Interviewer: We start with a 65-residue minibinder against a bacterial DUF1456 family protein.

The target sequence is: MTNNDVFRRLRYAMNMNTQAVVETFRLSGMKMGQADITSLVKKEDEEGYKECSDEVLEAFLDGFIALKRGKREGEPETRKDEVLLTNNDILKKIRIALALKEDEMLMLFKLAHFPVSKSELSAVFRAKGQENYKPCGDQMLRNFLKGLTVKYRETPAK

The starting design is: MSEEEELKEMYDKLYENMDKIIKKYPDDWKQLIILLFRIRDGEFDESAKKRLREFYEKFKDFMNQ

In silico complex, binder last:
Amino acid sequence: MTNNDVFRRLRYAMNMNTQAVVETFRLSGMKMGQADITSLVKKEDEEGYKECSDEVLEAFLDGFIALKRGKREGEPETRKDEVLLTNNDILKKIRIALALKEDEMLMLFKLAHFPVSKSELSAVFRAKGQENYKPCGDQMLRNFLKGLTVKYRETPAK
Amino acid sequence: MSEEEELKEMYDKLYENMDKIIKKYPDDWKQLIILLFRIRDGEFDESAKKRLREFYEKFKDFMNQ
Repeated sequence: MTNNDVFRRLRYAMNMNTQAVVETFRLSGMKMGQADITSLVKKEDEEGYKECSDEVLEAFLDGFIALKRGKREGEPETRKDEVLLTNNDILKKIRIALALKEDEMLMLFKLAHFPVSKSELSAVFRAKGQENYKPCGDQMLRNFLKGLTVKYRETPAK
Repeated sequence: MSEEEELKEMYDKLYENMDKIIKKYPDDWKQLIILLFRIRDGEFDESAKKRLREFYEKFKDFMNQ
């Protein structure tokens, strides 16, 4: 699963228009225009497609945290030219942004027909290199984003 | 027992049995989970209360097995 896929699925699940995406990037300090966003949502075989780097996706996710939770005072902004962004990192940032408790995370996976045990969920949130750490696979991340889509897009307004 | 206490007990019972209901009743599980999510998110108007009672009544005998 590419970073472009993650970006497209999250944007869709949260019903973010172009203006919301631009503001989200701005909140992390990355300036993105409408043309840049159009290029990121394209599929690999579409004209104007541009690969979404780990740096770009992380900037979006950090901006998404700021958008949903507000900017945190005193939190250091640490950037490196080469940022390794794992599916575990992606899942964690989305969980932080949406303030999702453990049982809410489990409910989202149930909405995607991909039930996850408490122990499995705990393992993907452990620090890399810790005992019982589990890498988050593409299937797990995809089903999490599907669960978000079901909750936020497929749930009718009253 | 107040209406709020009664409804909280219904919510808790449905939530506790959600995995059993998902496995046995594939036609209802999605709507149940979405309802429980809405209630947890603070959406607890008269429509949500009615639906909560309906789900509780539908599954109460199953949940007591």

How does it sit?

Designer: Binder helix 2 lays I33 and F37 against a hydrophobic patch around target M107 and L111, while R40, D41 and K30 form salt bridges with target D103, K151 and E154, respectively. From helix 1, D19 pairs with target K110. Every structure and binding outcome here comes from prediction, and none is measured.

Each step alters the template, meaning the best design so far. Swaps are always in the binder, and residues numbered above 65 are the target's.

Interviewer: The first step is I34S, in helix 2, where isoleucine rests against target T155. What happens?

Designer: Predicted binding is reduced, and the binder cannot be placed with confidence. Small, polar serine probably gives up useful hydrophobic contact.

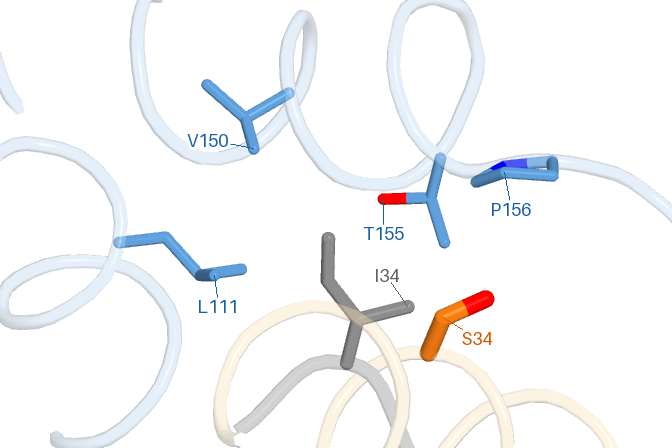
I34S near target L111, V150, T155 and P156, with the old side chain gray, the new one orange and target residues blue. Only one of the repeated predictions is pictured each time, with dashes for its possible hydrogen bonds; the discussion ignores those that don't recur across predictions.

Interviewer: What about R40L? That helix 2 arginine pairs with D103 and lies against E104.

Designer: It reduces predicted binding, again leaving no reliable placement. Leucine cannot complement those acidic residues, which may be why.

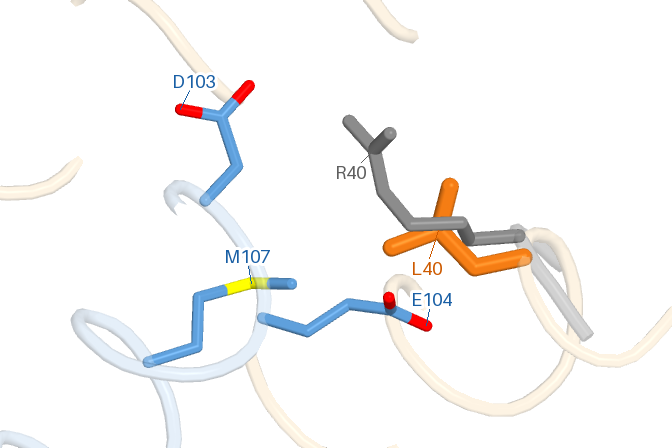
R40L beside target D103, E104 and M107.

Interviewer: W29M replaces a helix 2 tryptophan that touches target L111 and H113. How does it fare?

Designer: Predicted binding is greatly improved, and this becomes the template. M29 lies against K110, and R40 gains a hydrogen bond to the L98 backbone, although binder Y15 and M18 lose packing contacts. Perhaps slimmer, flexible methionine lets the helix settle better, but the contacts alone don't explain so large a gain.

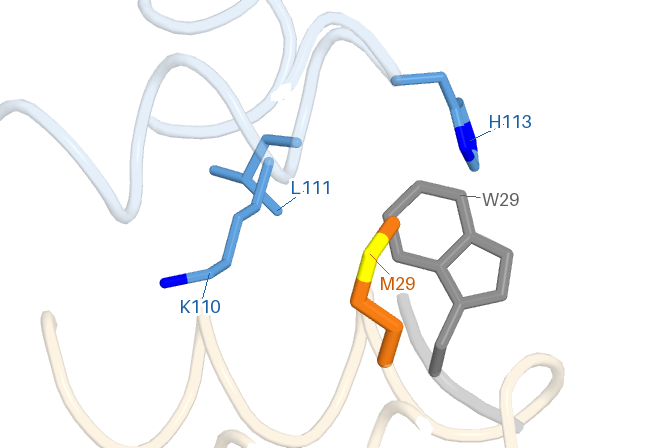
W29M with target K110, L111 and H113.

Interviewer: In this template, I34 only grazes target V150, E154 and P156. What does I34L do?

Designer: It improves predicted binding and is carried forward. L34 nestles against L111 and P156, binder F37 gains contact with L111, and Q31 touches A157 and hydrogen bonds to its backbone. Leucine is the same size as isoleucine but branches farther from the backbone, which seems to suit this hydrophobic surface.

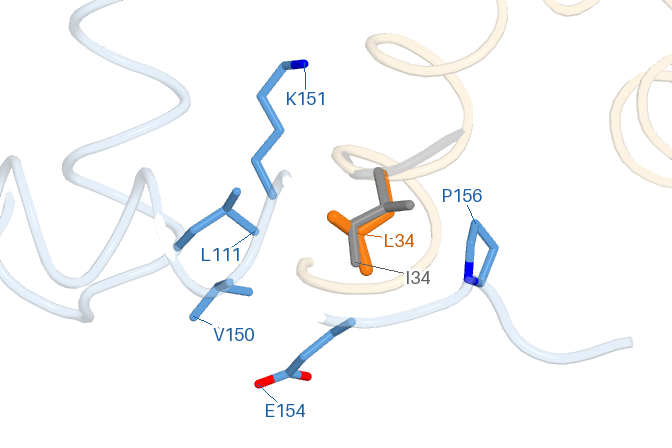
I34L among target L111, V150, K151, E154 and P156.

Interviewer: Next come M18L, F37L and F44L together. M18 in helix 1 touches M107; F37 in helix 2 touches E104, M107, L108, L111 and K151; and F44, in a loop, has no lasting target contact.

Designer: Predicted binding is improved, so all three join the template. L18 reaches K110 as well as M107, L37 keeps E104, M107 and K151, and L44 still makes no consistent contact. Binder Y15 regains D103 and M107, and M29 adds H113, while R40 loses hydrogen bonds to the target backbone and a salt bridge to E104. Helix 1 may fit more closely, but no single swap can take the credit.

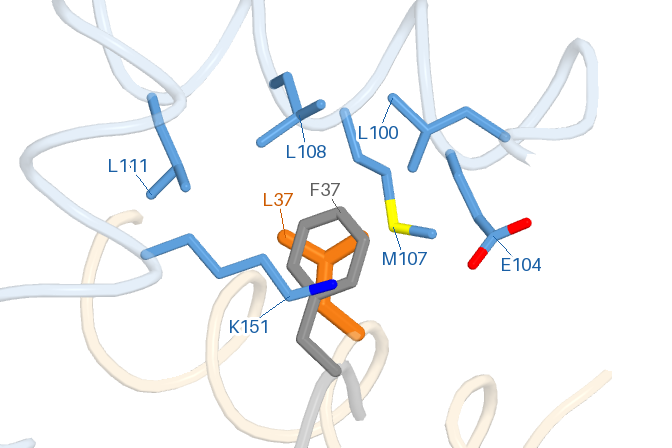
F37L with target L100, E104, M107, L108, L111 and K151.

Interviewer: Now take Y15W, R40E and D41L. Y15 in helix 1 touches D103 and M107. In helix 2, R40 pairs with D103 and touches K101 and E104, while D41 pairs with K151 but sits near the like-charged E104.

Designer: Predicted binding is sharply reduced, with no dependable model of the complex. Glutamate at 40 would face acidic neighbours, and leucine at 41 cannot form a salt bridge. Either could hurt, as could the bulkier tryptophan.

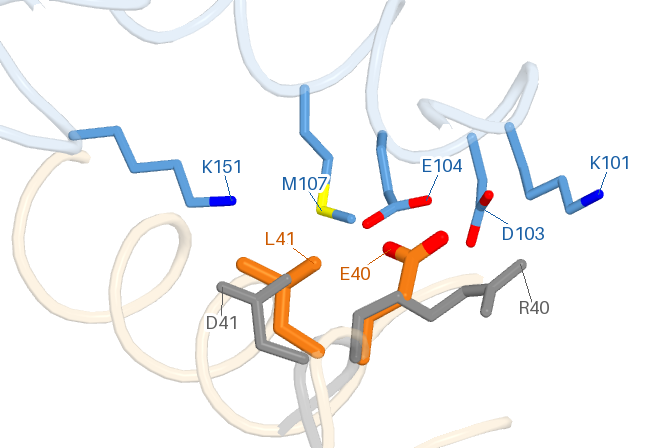
R40E and D41L, laid onto the template's pose, near target K101, D103, E104, M107 and K151.

Interviewer: And R40I alone, replacing that same partner of D103?

Designer: The swap reduces predicted binding. I40 touches only E104, and Y15 gains a hydrogen bond to D103. That neutral bond apparently cannot make up for the lost salt bridge and arginine's reach.

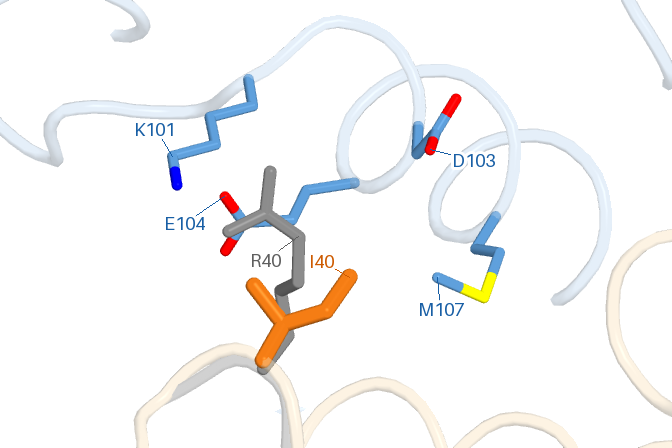
R40I beside target K101, D103, E104 and M107.

Interviewer: R40L comes up again, now on a template where arginine contacts K101, D103 and E104. What happens in this setting?

Designer: Here too, predicted binding is reduced. L40 lies against E104 and M107, and Y15 hydrogen bonds to D103. Touching the hydrophobic patch seems a poor trade for pairing with its acidic rim.

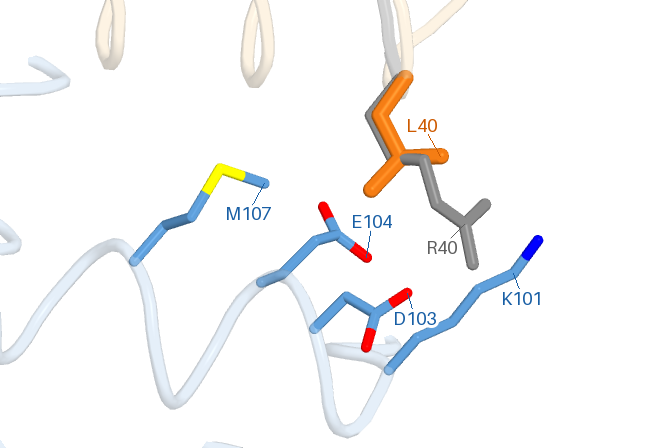
R40L beside target K101, D103, E104 and M107.

Interviewer: L36R puts an arginine one turn away on helix 2, where leucine touches target M107. What follows?

Designer: Reduced predicted binding. R36 forms salt bridges with D103 and E104 and still touches M107, while R40 gains bonds to E104 and the backbone of L98 and A99. However, Y15 loses its packing against D103 and M107, and L18 loses K110. The added polar contacts, which must compete with water, may not repay that loosening of helix 1.

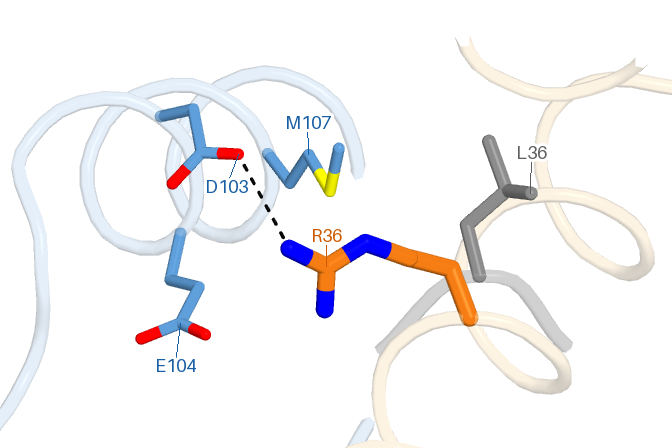
L36R with target D103, E104 and M107.

Interviewer: How about N17F, M29Y and R40K? N17 in helix 1 has no regular target contact, M29 touches K110 and H113, and R40 has its D103 salt bridge.

Designer: Together they reduce predicted binding. F17 makes no lasting contact. Y29 touches K110, L111 and H113, hydrogen bonding to H113 and the backbone of the other two. K40 keeps the D103 bridge but brings its charge near target K101, and binder Q31 loses A157. That repulsion, or renewed bulk at 29, might be responsible, but the effects cannot be separated.

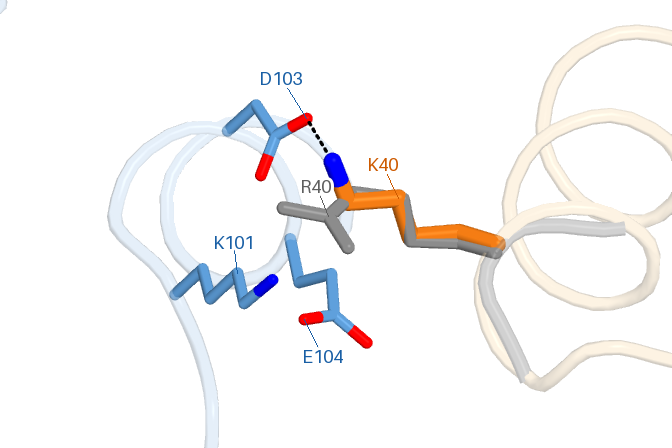
R40K near target K101, D103 and E104.

Interviewer: Y15L changes the helix 1 tyrosine lying against D103 and M107. Where does that lead?

Designer: Predicted binding is essentially unchanged, and the template keeps tyrosine. L15 holds on to M107, and R40 gains a salt bridge to E104, while L18 loses K110 and L34 loses K151. These shifts may balance, and an aromatic ring appears dispensable here.

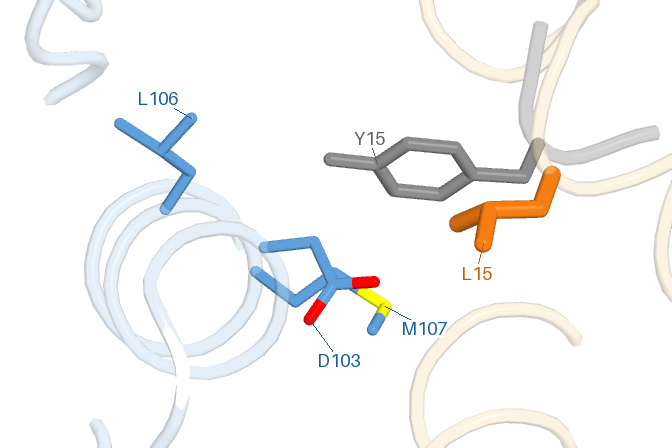
Y15L with target D103, L106 and M107.

Interviewer: What of Q31L, where the helix 2 glutamine touches target A157?

Designer: It leaves predicted binding about the same and isn't kept. L31 touches P156 instead, and L34 loses V150. Exchanging one contact on this target loop for another seems to offer little.

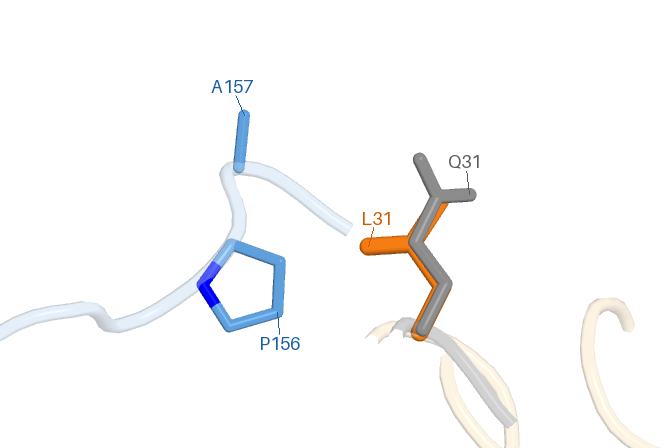
Q31L beside target P156 and A157.

Interviewer: R40Y puts a ring where arginine meets K101, D103 and E104. How does that compare?

Designer: Predicted binding is reduced. Y40 touches those same residues, and Y15 hydrogen bonds to D103, but the salt bridge is gone. This suggests that charge matters at 40 beyond simply filling the space.

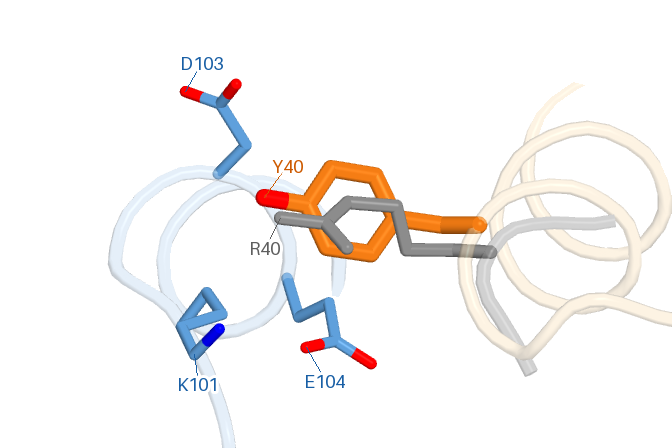
R40Y with target K101, D103 and E104.

Interviewer: Back on helix 1, L18 rests against target M107 and K110. What does L18V give?

Designer: A reduction in predicted binding. V18 only brushes M107, and binder L36 loses M107, despite new hydrogen bonds from Y15 to D103 and from R38 to the backbone of K151 and E154. Valine is probably too short to cover the patch.

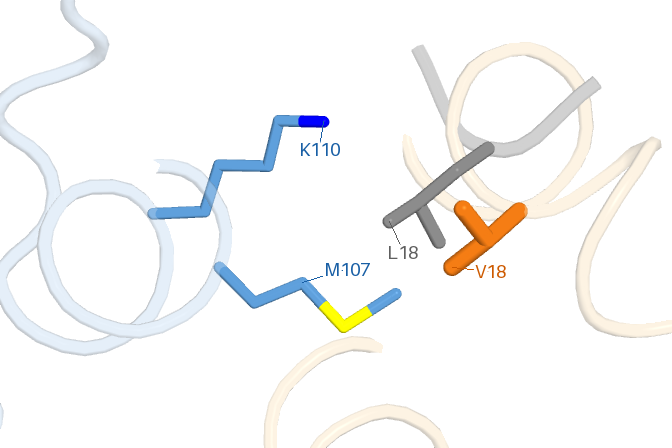
L18V near target M107 and K110.

Interviewer: Consider D19Q, K30D and L36Y. D19 in helix 1 pairs with K110; in helix 2, K30 pairs with E154 and L36 touches M107.

Designer: Predicted binding is greatly reduced, and no trustworthy arrangement emerges. Glutamine removes the charge facing K110, aspartate could repel E154, and tyrosine may crowd M107. Any or all could contribute.

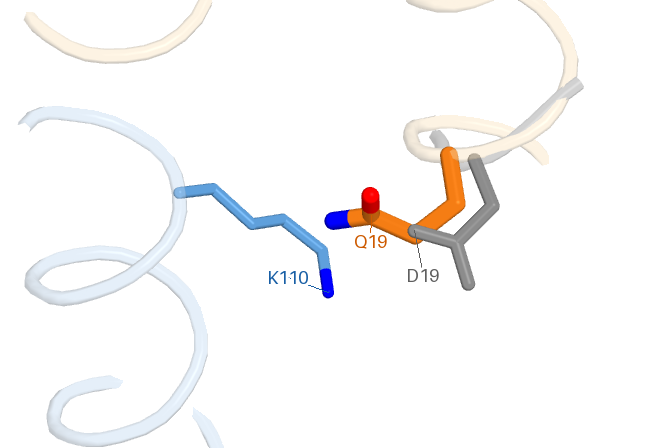
D19Q, laid onto the template's pose, beside target K110.

Interviewer: Y15F removes just the hydroxyl from the tyrosine against D103 and M107. What is the result?

Designer: It reduces predicted binding. F15 keeps both contacts, while Q31 loses A157 and L34 loses P156. Leucine also lacks the hydroxyl and is tolerated, so the local contacts don't explain this.

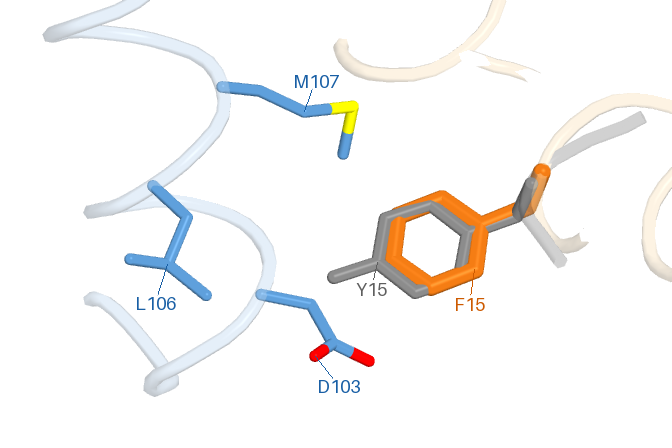
Y15F with target D103, L106 and M107.

Interviewer: And L18Q, I33F and R40S together? L18 touches M107 and K110, I33 in helix 2 touches those and L111, and R40 pairs with D103.

Designer: Predicted binding is reduced by a wide margin, and the binder's position is uncertain. Plausible causes are a polar group against M107, an oversized ring at 33 and the missing salt bridge, though this step isolates none of them.

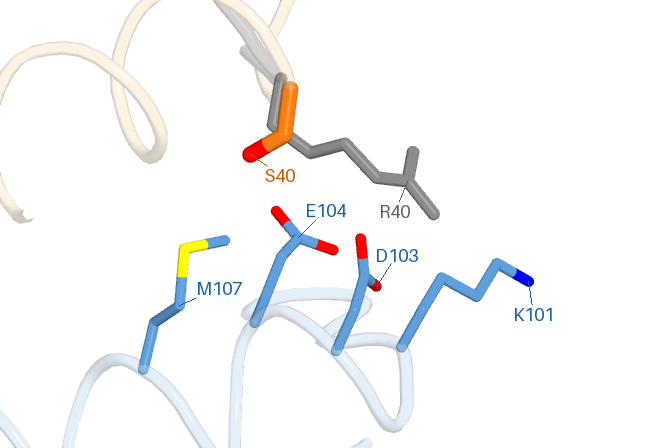
R40S, laid onto the template's pose, near target K101, D103, E104 and M107.

Interviewer: Which design comes out best overall?

Designer: The template carrying M18L, W29M, I34L, F37L and F44L. Its predicted binding is greatly improved over the start, and its interface is modelled with confidence.

Its sequence is: MSEEEELKEMYDKLYENLDKIIKKYPDDMKQLILLLLRIRDGELDESAKKRLREFYEKFKDFMNQ

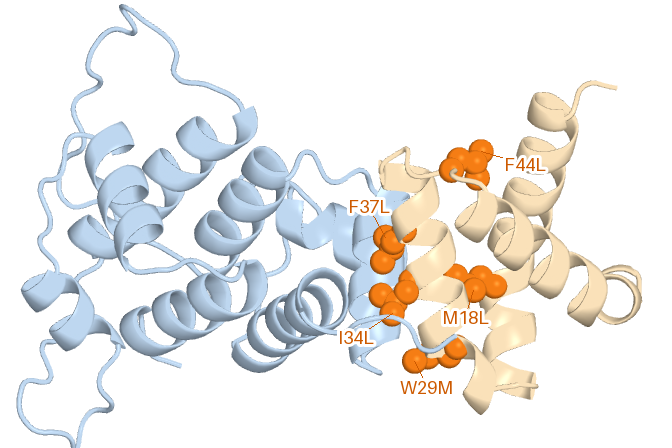
The whole final complex, with the target pale blue, the binder pale orange and side chains that differ from the start as orange spheres.

Interviewer: So what does this target want from a binder?

Designer: The predictions favor medium-sized hydrophobic side chains over target M107 and L111, supplied by binder L18, I33, L34, L36 and L37. The clearest individual gains come from methionine in place of tryptophan at 29, beside K110 and H113, and leucine at 34, reaching toward P156.

Around that core, they favor complementary charges, above all R40 against target D103. Binder D19, K30 and D41 pair with K110, E154 and K151, though these positions change only in combination with others. Positions 15 and 31 accept leucine without benefit.

The predictions argue against uncharged replacements at 40, serine at 34, valine at 18 and phenylalanine at 15. They also disfavor arginine at 36, where extra salt bridges come with a loss of packing elsewhere.